# Mutations in an antibody Fv modelled against a Verrucomicrobiota MPN domain-containing protein

Target, an MPN domain-containing protein from Verrucomicrobiota bacterium (residues unprefixed): MREALGAEAVYALVVVHNHPSGDPAPSPADLEFTRKLRDGAKVVGVLLQDHVIIGVAREGRSGYYSFKEAGYL

Starting Fv (heavy chain H: and light chain L:, each numbered sequentially): VH: QVQLQQSGPELVRPGVSVKISCKGSGYTFTDSQMHWVKQSHAESLEWIGVIYPSDGYTNYNQKFKDKATMTVDISSSTAYLELARLTSEDSAIYYCARLVGSYTPSPYWGQGTLVTVSS VL: DIVMTQTPKFLLVSAGDKVTITCKASQSVTYLLTWYQQKPGQSPKLLIYYAKYRYAGVPDRFTGSGYGTDFTFTISTVQAEDLAVYFCQQIFRHPATFGGGTKVEIK

All structures and binding effects described here come from computation, not experiment.

## Trial 1: L:Phe92→Met

Assessed for binding to the target, the L:Phe92→Met variant is predicted to bind less strongly than the running best, the starting design. In CDR-L3, L:Phe92 rests against Tyr65 on a target strand and hydrogen-bonds to it through the backbone. The variant cannot be placed reliably, but flexible methionine may support this contact less well. The mutation is dropped.

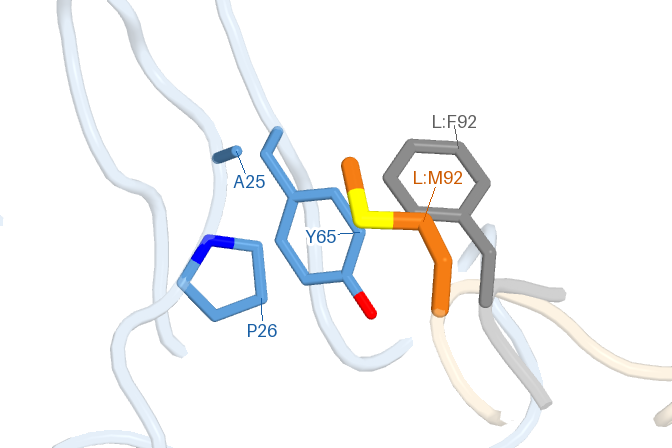
L:Phe92→Met near target Ala25, Pro26 and Tyr65, with the old side chain gray, the new one orange and target residues blue. These views use one predicted model apiece and draw its polar contacts as dashes; some don't hold up in repeat predictions, and the text doesn't count them.

## Trial 2: L:Tyr31→Phe and L:Phe92→Trp

With L:Tyr31→Phe and L:Phe92→Trp, the binder is expected to bind far less tightly. In CDR-L1, L:Tyr31 lies along Pro26, Ser27 and Pro28 and hydrogen-bonds to the Pro26 backbone. Phenylalanine lacks the hydroxyl, and tryptophan may crowd the space beside Tyr65. No dependable pose emerges, and the two effects cannot be separated. Neither mutation is kept.

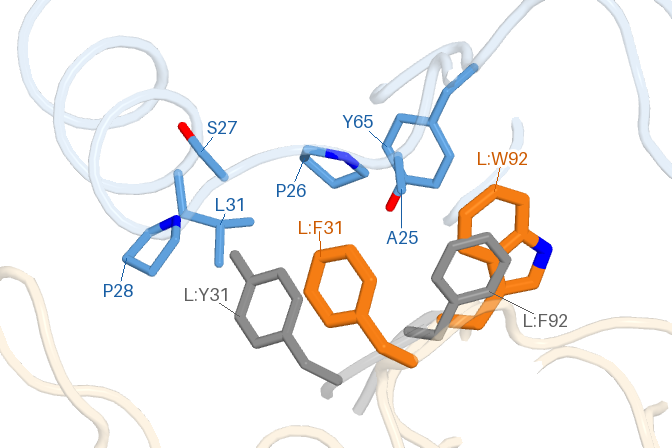
L:Tyr31→Phe and L:Phe92→Trp with target Pro26, Ser27, Pro28 and Tyr65.

## Trial 3: H:Tyr52→Pro and L:Arg93→Trp

The variant carrying H:Tyr52→Pro and L:Arg93→Trp shows reduced predicted binding. H:Tyr52, in CDR-H2, contacts Arg38 and hydrogen-bonds to the Tyr72 backbone, while L:Arg93, in CDR-L3, sits against Ala70. Proline cannot reach as far, and tryptophan replaces a flexible, charged side chain with rigid bulk. Either could be responsible, as the new binding mode is uncertain. Both are discarded.

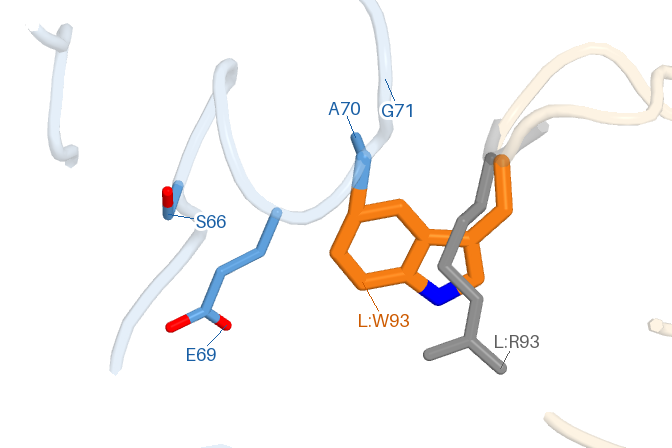
L:Arg93→Trp with target Ser66, Glu69, Ala70 and Gly71.

## Trial 4: H:Tyr52→Val and L:Thr30→Val

The combination of H:Tyr52→Val and L:Thr30→Val is predicted to bind less strongly than the running best. Valine removes the ring and hydroxyl that H:Tyr52 offers to Arg38 and Tyr72. At L:Thr30, which touches Ala25 from CDR-L1, it preserves shape but loses polarity. The model settles on no clear placement, so neither loss is established as the cause, and the pair is dropped.

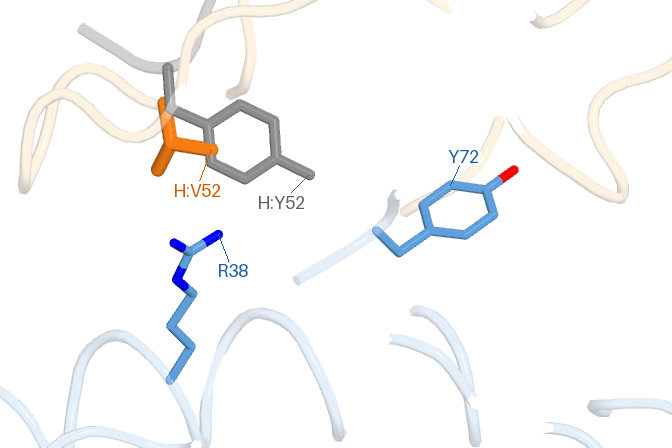
H:Tyr52→Val with target Arg38 and Tyr72.

## Trial 5: H:Tyr57→Ile

With H:Tyr57→Ile, the binder is expected to bind less tightly. H:Tyr57, in CDR-H2, packs against the target's C-terminal Leu73 and hydrogen-bonds to the backbones of Gly71 and Leu73. Isoleucine loses all of this and only grazes Arg38, although the H:Ser54 backbone gains a hydrogen bond to Lys42. A short, branched side chain seems unable to reach the target's tail, so tyrosine stays.

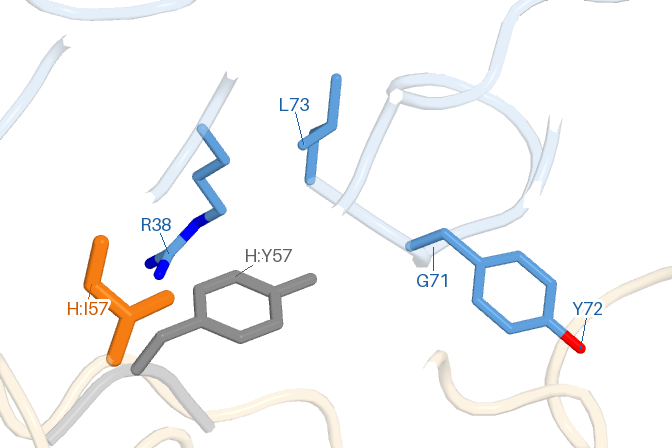
H:Tyr57→Ile with target Arg38, Gly71, Tyr72 and Leu73.

## Trial 6: H:Tyr103→Phe

The H:Tyr103→Phe variant shows essentially unchanged predicted binding. In CDR-H3, tyrosine lies against Pro28 and Glu32 of a target helix, and phenylalanine keeps only the Glu32 contact. The hydroxyl has no hydrogen-bond partner on the target in this pose, which may be why it is dispensable here. The running best stands.

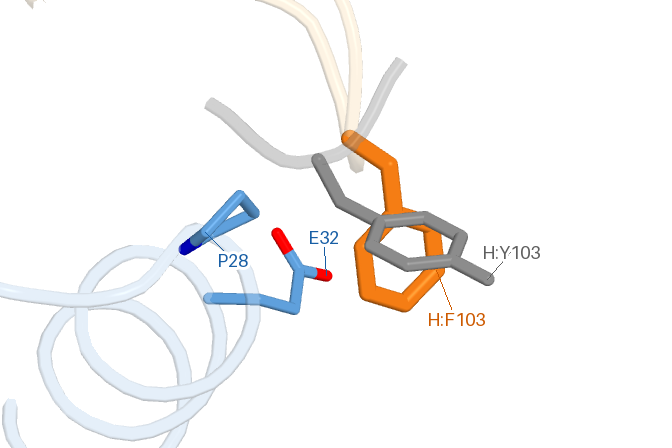
H:Tyr103→Phe with target Pro28 and Glu32.

## Trial 7: H:Ser102→Asn and L:Leu32→Arg

The variant with H:Ser102→Asn and L:Leu32→Arg is predicted to bind much less strongly than the running best. H:Ser102, in CDR-H3, only brushes Glu32, whereas L:Leu32, in CDR-L1, makes a nonpolar contact with Pro26. A long, charged arginine plausibly suits that spot poorly, but the complex is not reliably modelled and the larger asparagine may also contribute. Neither is retained.

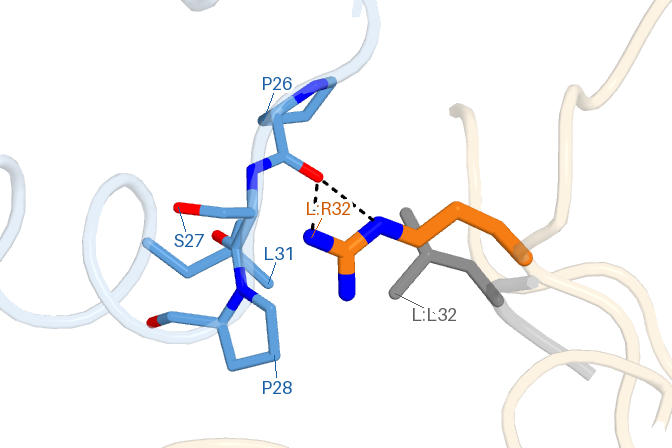
L:Leu32→Arg with target Pro26, Ser27, Pro28 and Leu31.

## Trial 8: H:Ser102→Thr and L:Thr30→Ile

With H:Ser102→Thr and L:Thr30→Ile, the binder is expected to bind less tightly. Both add bulk where small hydroxyl-bearing residues meet the target, near Glu32 and Ala25 respectively. Crowding is possible, but without a trustworthy pose the contacts cannot explain the result. Both are set aside.

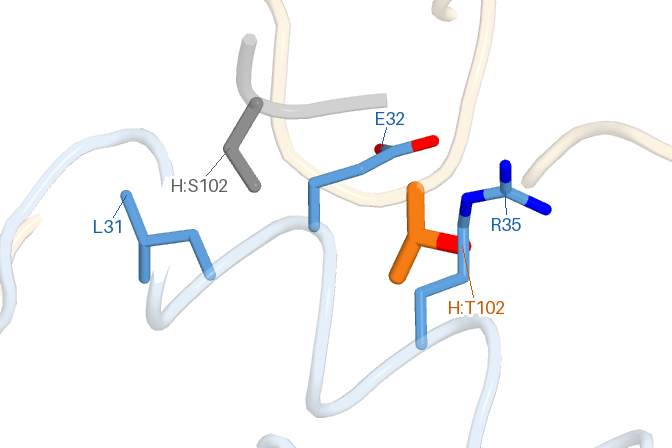
H:Ser102→Thr, with the variant superposed on the earlier design's pose, near target Leu31, Glu32 and Arg35.

## Trial 9: H:Tyr52→Phe and L:Thr30→Val

The variant combining H:Tyr52→Phe and L:Thr30→Val shows sharply reduced predicted binding, and its placement is unresolved. Phenylalanine keeps a ring for Arg38 but has no hydroxyl for the Tyr72 backbone. Trial 4 shares the light-chain mutation and loses less with valine at H:52, so a ring alone is apparently no remedy. The starting design remains the running best.

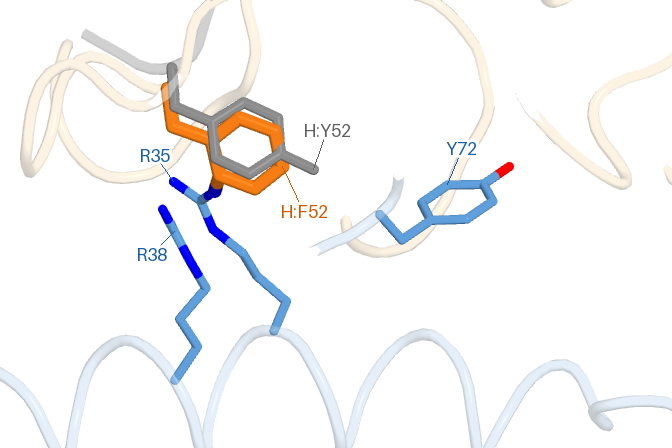
H:Tyr52→Phe with target Arg35, Arg38 and Tyr72.

## Trial 10: H:Val100→Met

The H:Val100→Met variant is predicted to bind about as strongly as the running best. Neither side chain at this CDR-H3 position contacts the target consistently, which fits the neutral result. Elsewhere, L:Tyr50 gains a contact with Leu31 and H:Asp55 loses its salt bridge to Lys42. Valine is kept.

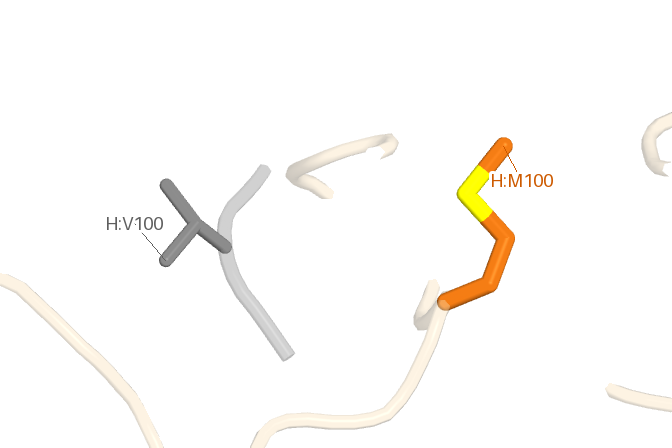
H:Val100→Met, with the old binder superposed on the new pose and no target residue near enough to draw.

## Trial 11: H:Tyr103→Val

With H:Tyr103→Val, the binder is expected to bind about as tightly. Valine gives up the packing against Pro28 and Glu32 and just skims Pro28. Together with trial 6, this suggests that H:103 contributes little in the starting pose. The mutation is not adopted.

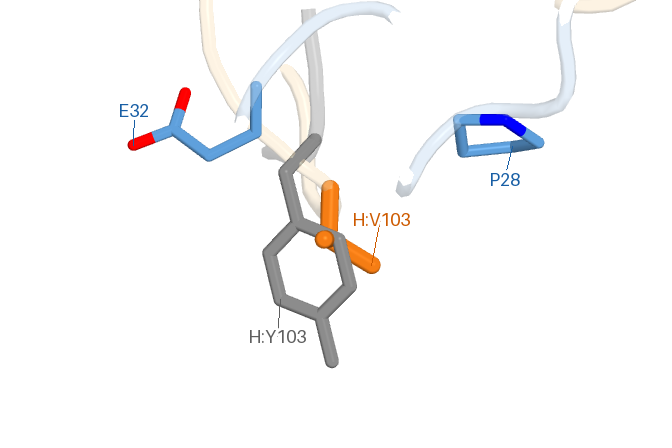
H:Tyr103→Val with target Pro28 and Glu32.

## Trial 12: L:Phe92→Leu

The L:Phe92→Leu variant shows little change in predicted binding. Leucine preserves the packing and backbone hydrogen bond with Tyr65 and also touches Pro26. An aromatic ring thus seems unnecessary, and the contrast with methionine suggests that shape matters as well as hydrophobicity. The running best is unchanged.

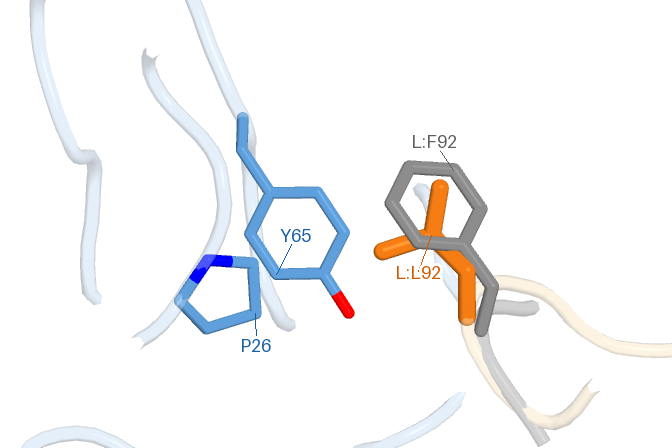
L:Phe92→Leu with target Pro26 and Tyr65.

## Trial 13: H:Leu99→Glu and L:Phe92→Tyr

The variant with H:Leu99→Glu and L:Phe92→Tyr is predicted to bind more strongly than the running best. L:Tyr92 engages Tyr65 as phenylalanine does, and neither residue at H:99, in CDR-H3, holds a steady target contact. The changes appear elsewhere: the H:Asp31 backbone hydrogen-bonds to Arg35, and H:Tyr103 leaves Glu32 for Leu31 and Arg35. The added negative charge may favor this approach to Arg35, but neither mutation is tested alone. Both enter the new running best.

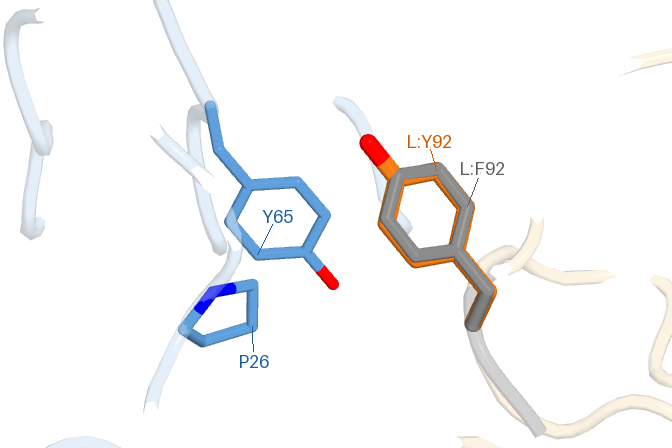
L:Phe92→Tyr with target Pro26 and Tyr65.

## Trial 14: H:Tyr103→Met and L:His94→Arg

With H:Tyr103→Met and L:His94→Arg, the binder is expected to bind more tightly. In the running best, H:Tyr103 contacts Leu31, Thr34, Arg35 and Tyr72 and hydrogen-bonds to the Tyr72 backbone. Methionine loses that bond and fits against the hydrophobic Leu31, Phe67 and Tyr72. In CDR-L3, L:Arg94 keeps the histidine's hydrogen bonds to the Ala70 and Gly71 backbones and its packing with Gly71 and Tyr72.

H:Ser102 gains a contact with Leu31, while H:Tyr52 and H:Tyr57 lose hydrogen bonds to Tyr72 and Gly71 respectively, and H:Asn59 no longer packs against Gly71. These shifts do not clearly account for the gain. Both mutations are carried forward.

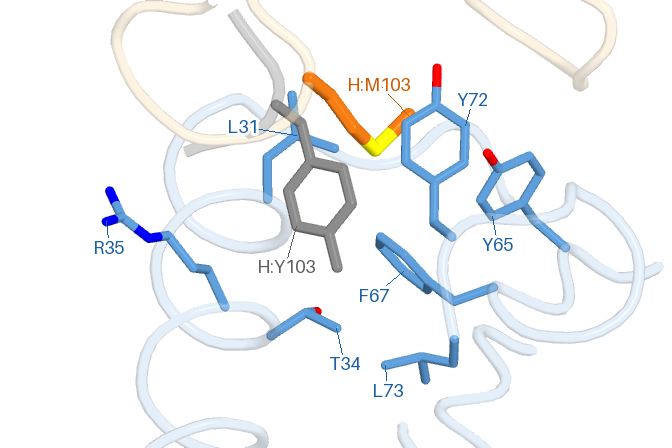
H:Tyr103→Met with target Leu31, Thr34, Arg35, Phe67 and Tyr72.

## Trial 15: H:Tyr57→Trp

The H:Tyr57→Trp variant shows improved predicted binding. Tyrosine here contacts Arg38 and Leu73 and hydrogen-bonds to the Leu73 backbone, whereas tryptophan lies across Tyr72 and Leu73 without that bond. Nearby, H:Asn59 trades a hydrogen bond to Gly71 for packing. Given the isoleucine result, a broad aromatic surface over the target's tail appears to matter more than the hydroxyl. Tryptophan joins the running best.

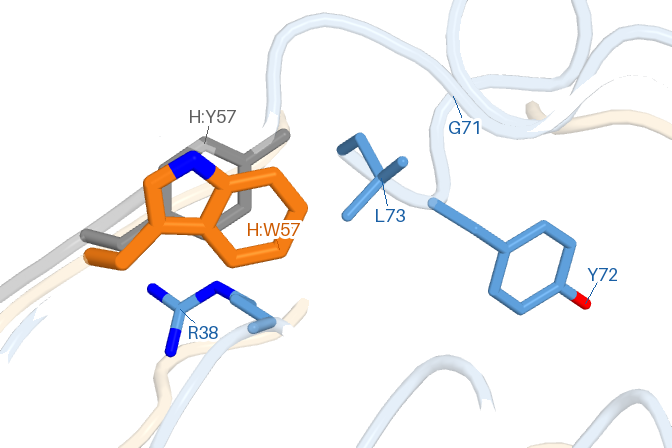
H:Tyr57→Trp with target Arg38, Gly71, Tyr72 and Leu73.

## Trial 16: H:Met103→Tyr and H:Thr104→Gly

The variant with H:Met103→Tyr and H:Thr104→Gly is predicted to bind more strongly than the running best. Methionine now touches only Leu31 and Tyr72. The restored tyrosine adds Thr34, Arg35 and Phe67 and hydrogen-bonds to the Tyr72 backbone. Arg35 also gains hydrogen bonds with H:Tyr52 and the backbones of H:Asp31 and H:Gly101. Neither residue at H:104 steadily touches the target, but glycine may let CDR-H3 settle closer to the helix. The pair is kept, with the credit undivided.

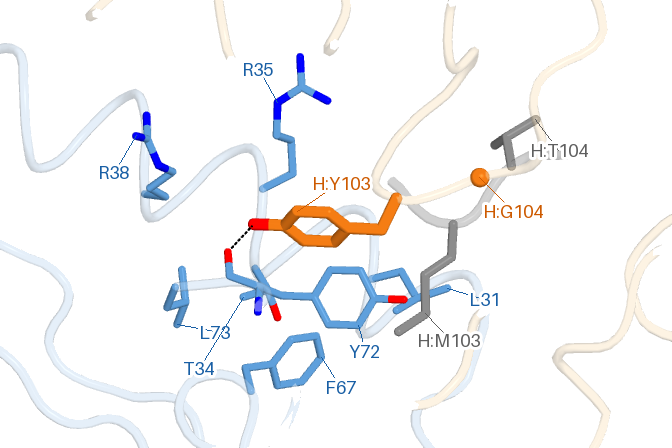
H:Met103→Tyr and H:Thr104→Gly with target Leu31, Thr34, Arg35, Phe67 and Tyr72.

## Trial 17: H:Tyr103→Trp and L:Ile91→Val

With H:Tyr103→Trp and L:Ile91→Val, the binder is expected to bind less tightly. Tryptophan retains Thr34, Arg35, Phe67 and Tyr72 but loses Leu31 and the hydrogen bond, while H:Tyr52 and H:Ser102 disengage from Arg35. In CDR-L3, L:Val91 preserves the isoleucine's backbone hydrogen bond to Tyr72. The larger ring may disturb the fit around Arg35, though an effect of the smaller valine cannot be excluded. Neither is kept.

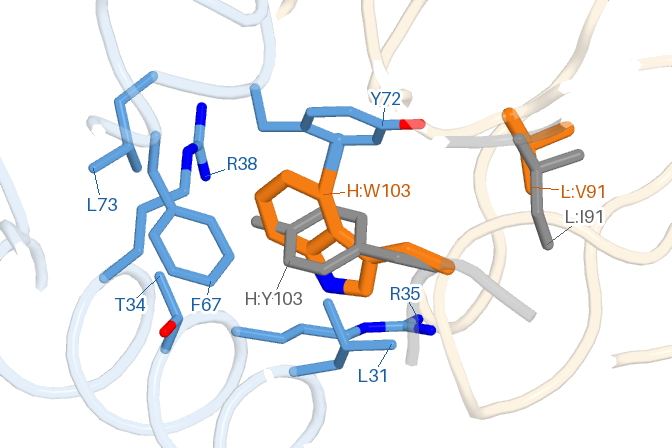
H:Tyr103→Trp and L:Ile91→Val with target Leu31, Thr34, Arg35, Phe67 and Tyr72.

## The final design

The best design overall comes from trial 16 and differs from the start by H:Tyr57→Trp, H:Leu99→Glu, H:Thr104→Gly, L:Phe92→Tyr and L:His94→Arg. It is predicted to bind far more strongly than the starting Fv, and its interface is modelled with confidence.

Final sequence: VH: QVQLQQSGPELVRPGVSVKISCKGSGYTFTDSQMHWVKQSHAESLEWIGVIYPSDGWTNYNQKFKDKATMTVDISSSTAYLELARLTSEDSAIYYCAREVGSYGPSPYWGQGTLVTVSS VL: DIVMTQTPKFLLVSAGDKVTITCKASQSVTYLLTWYQQKPGQSPKLLIYYAKYRYAGVPDRFTGSGYGTDFTFTISTVQAEDLAVYFCQQIYRRPATFGGGTKVEIK

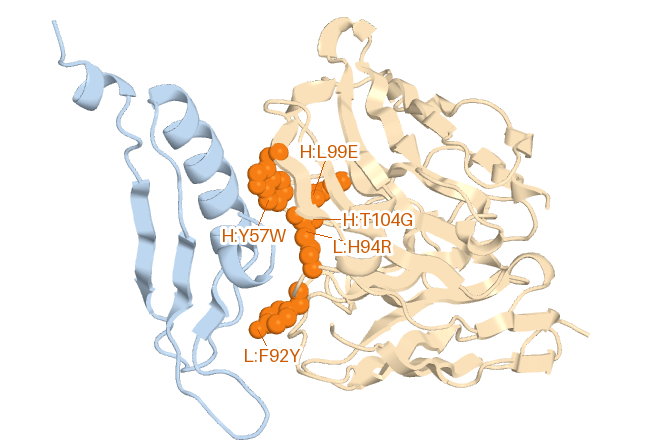
The final complex, with the target pale blue, the binder pale orange and side chains that differ from the start as orange spheres.

## What the target wants from a binder

Along the target helix, the predictions favor acidic and hydrogen-bonding partners for the basic residues. In the final model, H:Glu99 forms a salt bridge with Arg35, and H:Asp55 does so with Arg38 and Lys42. H:Tyr52 hydrogen-bonds to Arg35 and Asp39. H:Tyr103, followed by glycine, occupies the largely hydrophobic patch around Leu31, Phe67 and Tyr72, although this position tolerates other residues in earlier designs.

At the target's C-terminal end, they favor a large aromatic at H:57 over Tyr72 and Leu73, with CDR-L3 hydrogen-bonding through its backbone to Tyr65, Ala70 and Tyr72. Tyrosine, phenylalanine and leucine all fit at L:92. The stretch from Asp23 to Pro28 is held by L:Thr30 and by the tyrosines at L:31, L:50 and framework position L:67.

The clearest substitutions to avoid are isoleucine at H:57 and methionine at L:92, each of which weakens predicted binding alone. Paired mutations give less certain warnings against replacing H:Tyr52, L:Thr30 or L:Tyr31, enlarging H:Ser102, placing arginine at L:32, or introducing tryptophan at L:92, L:93 or H:103.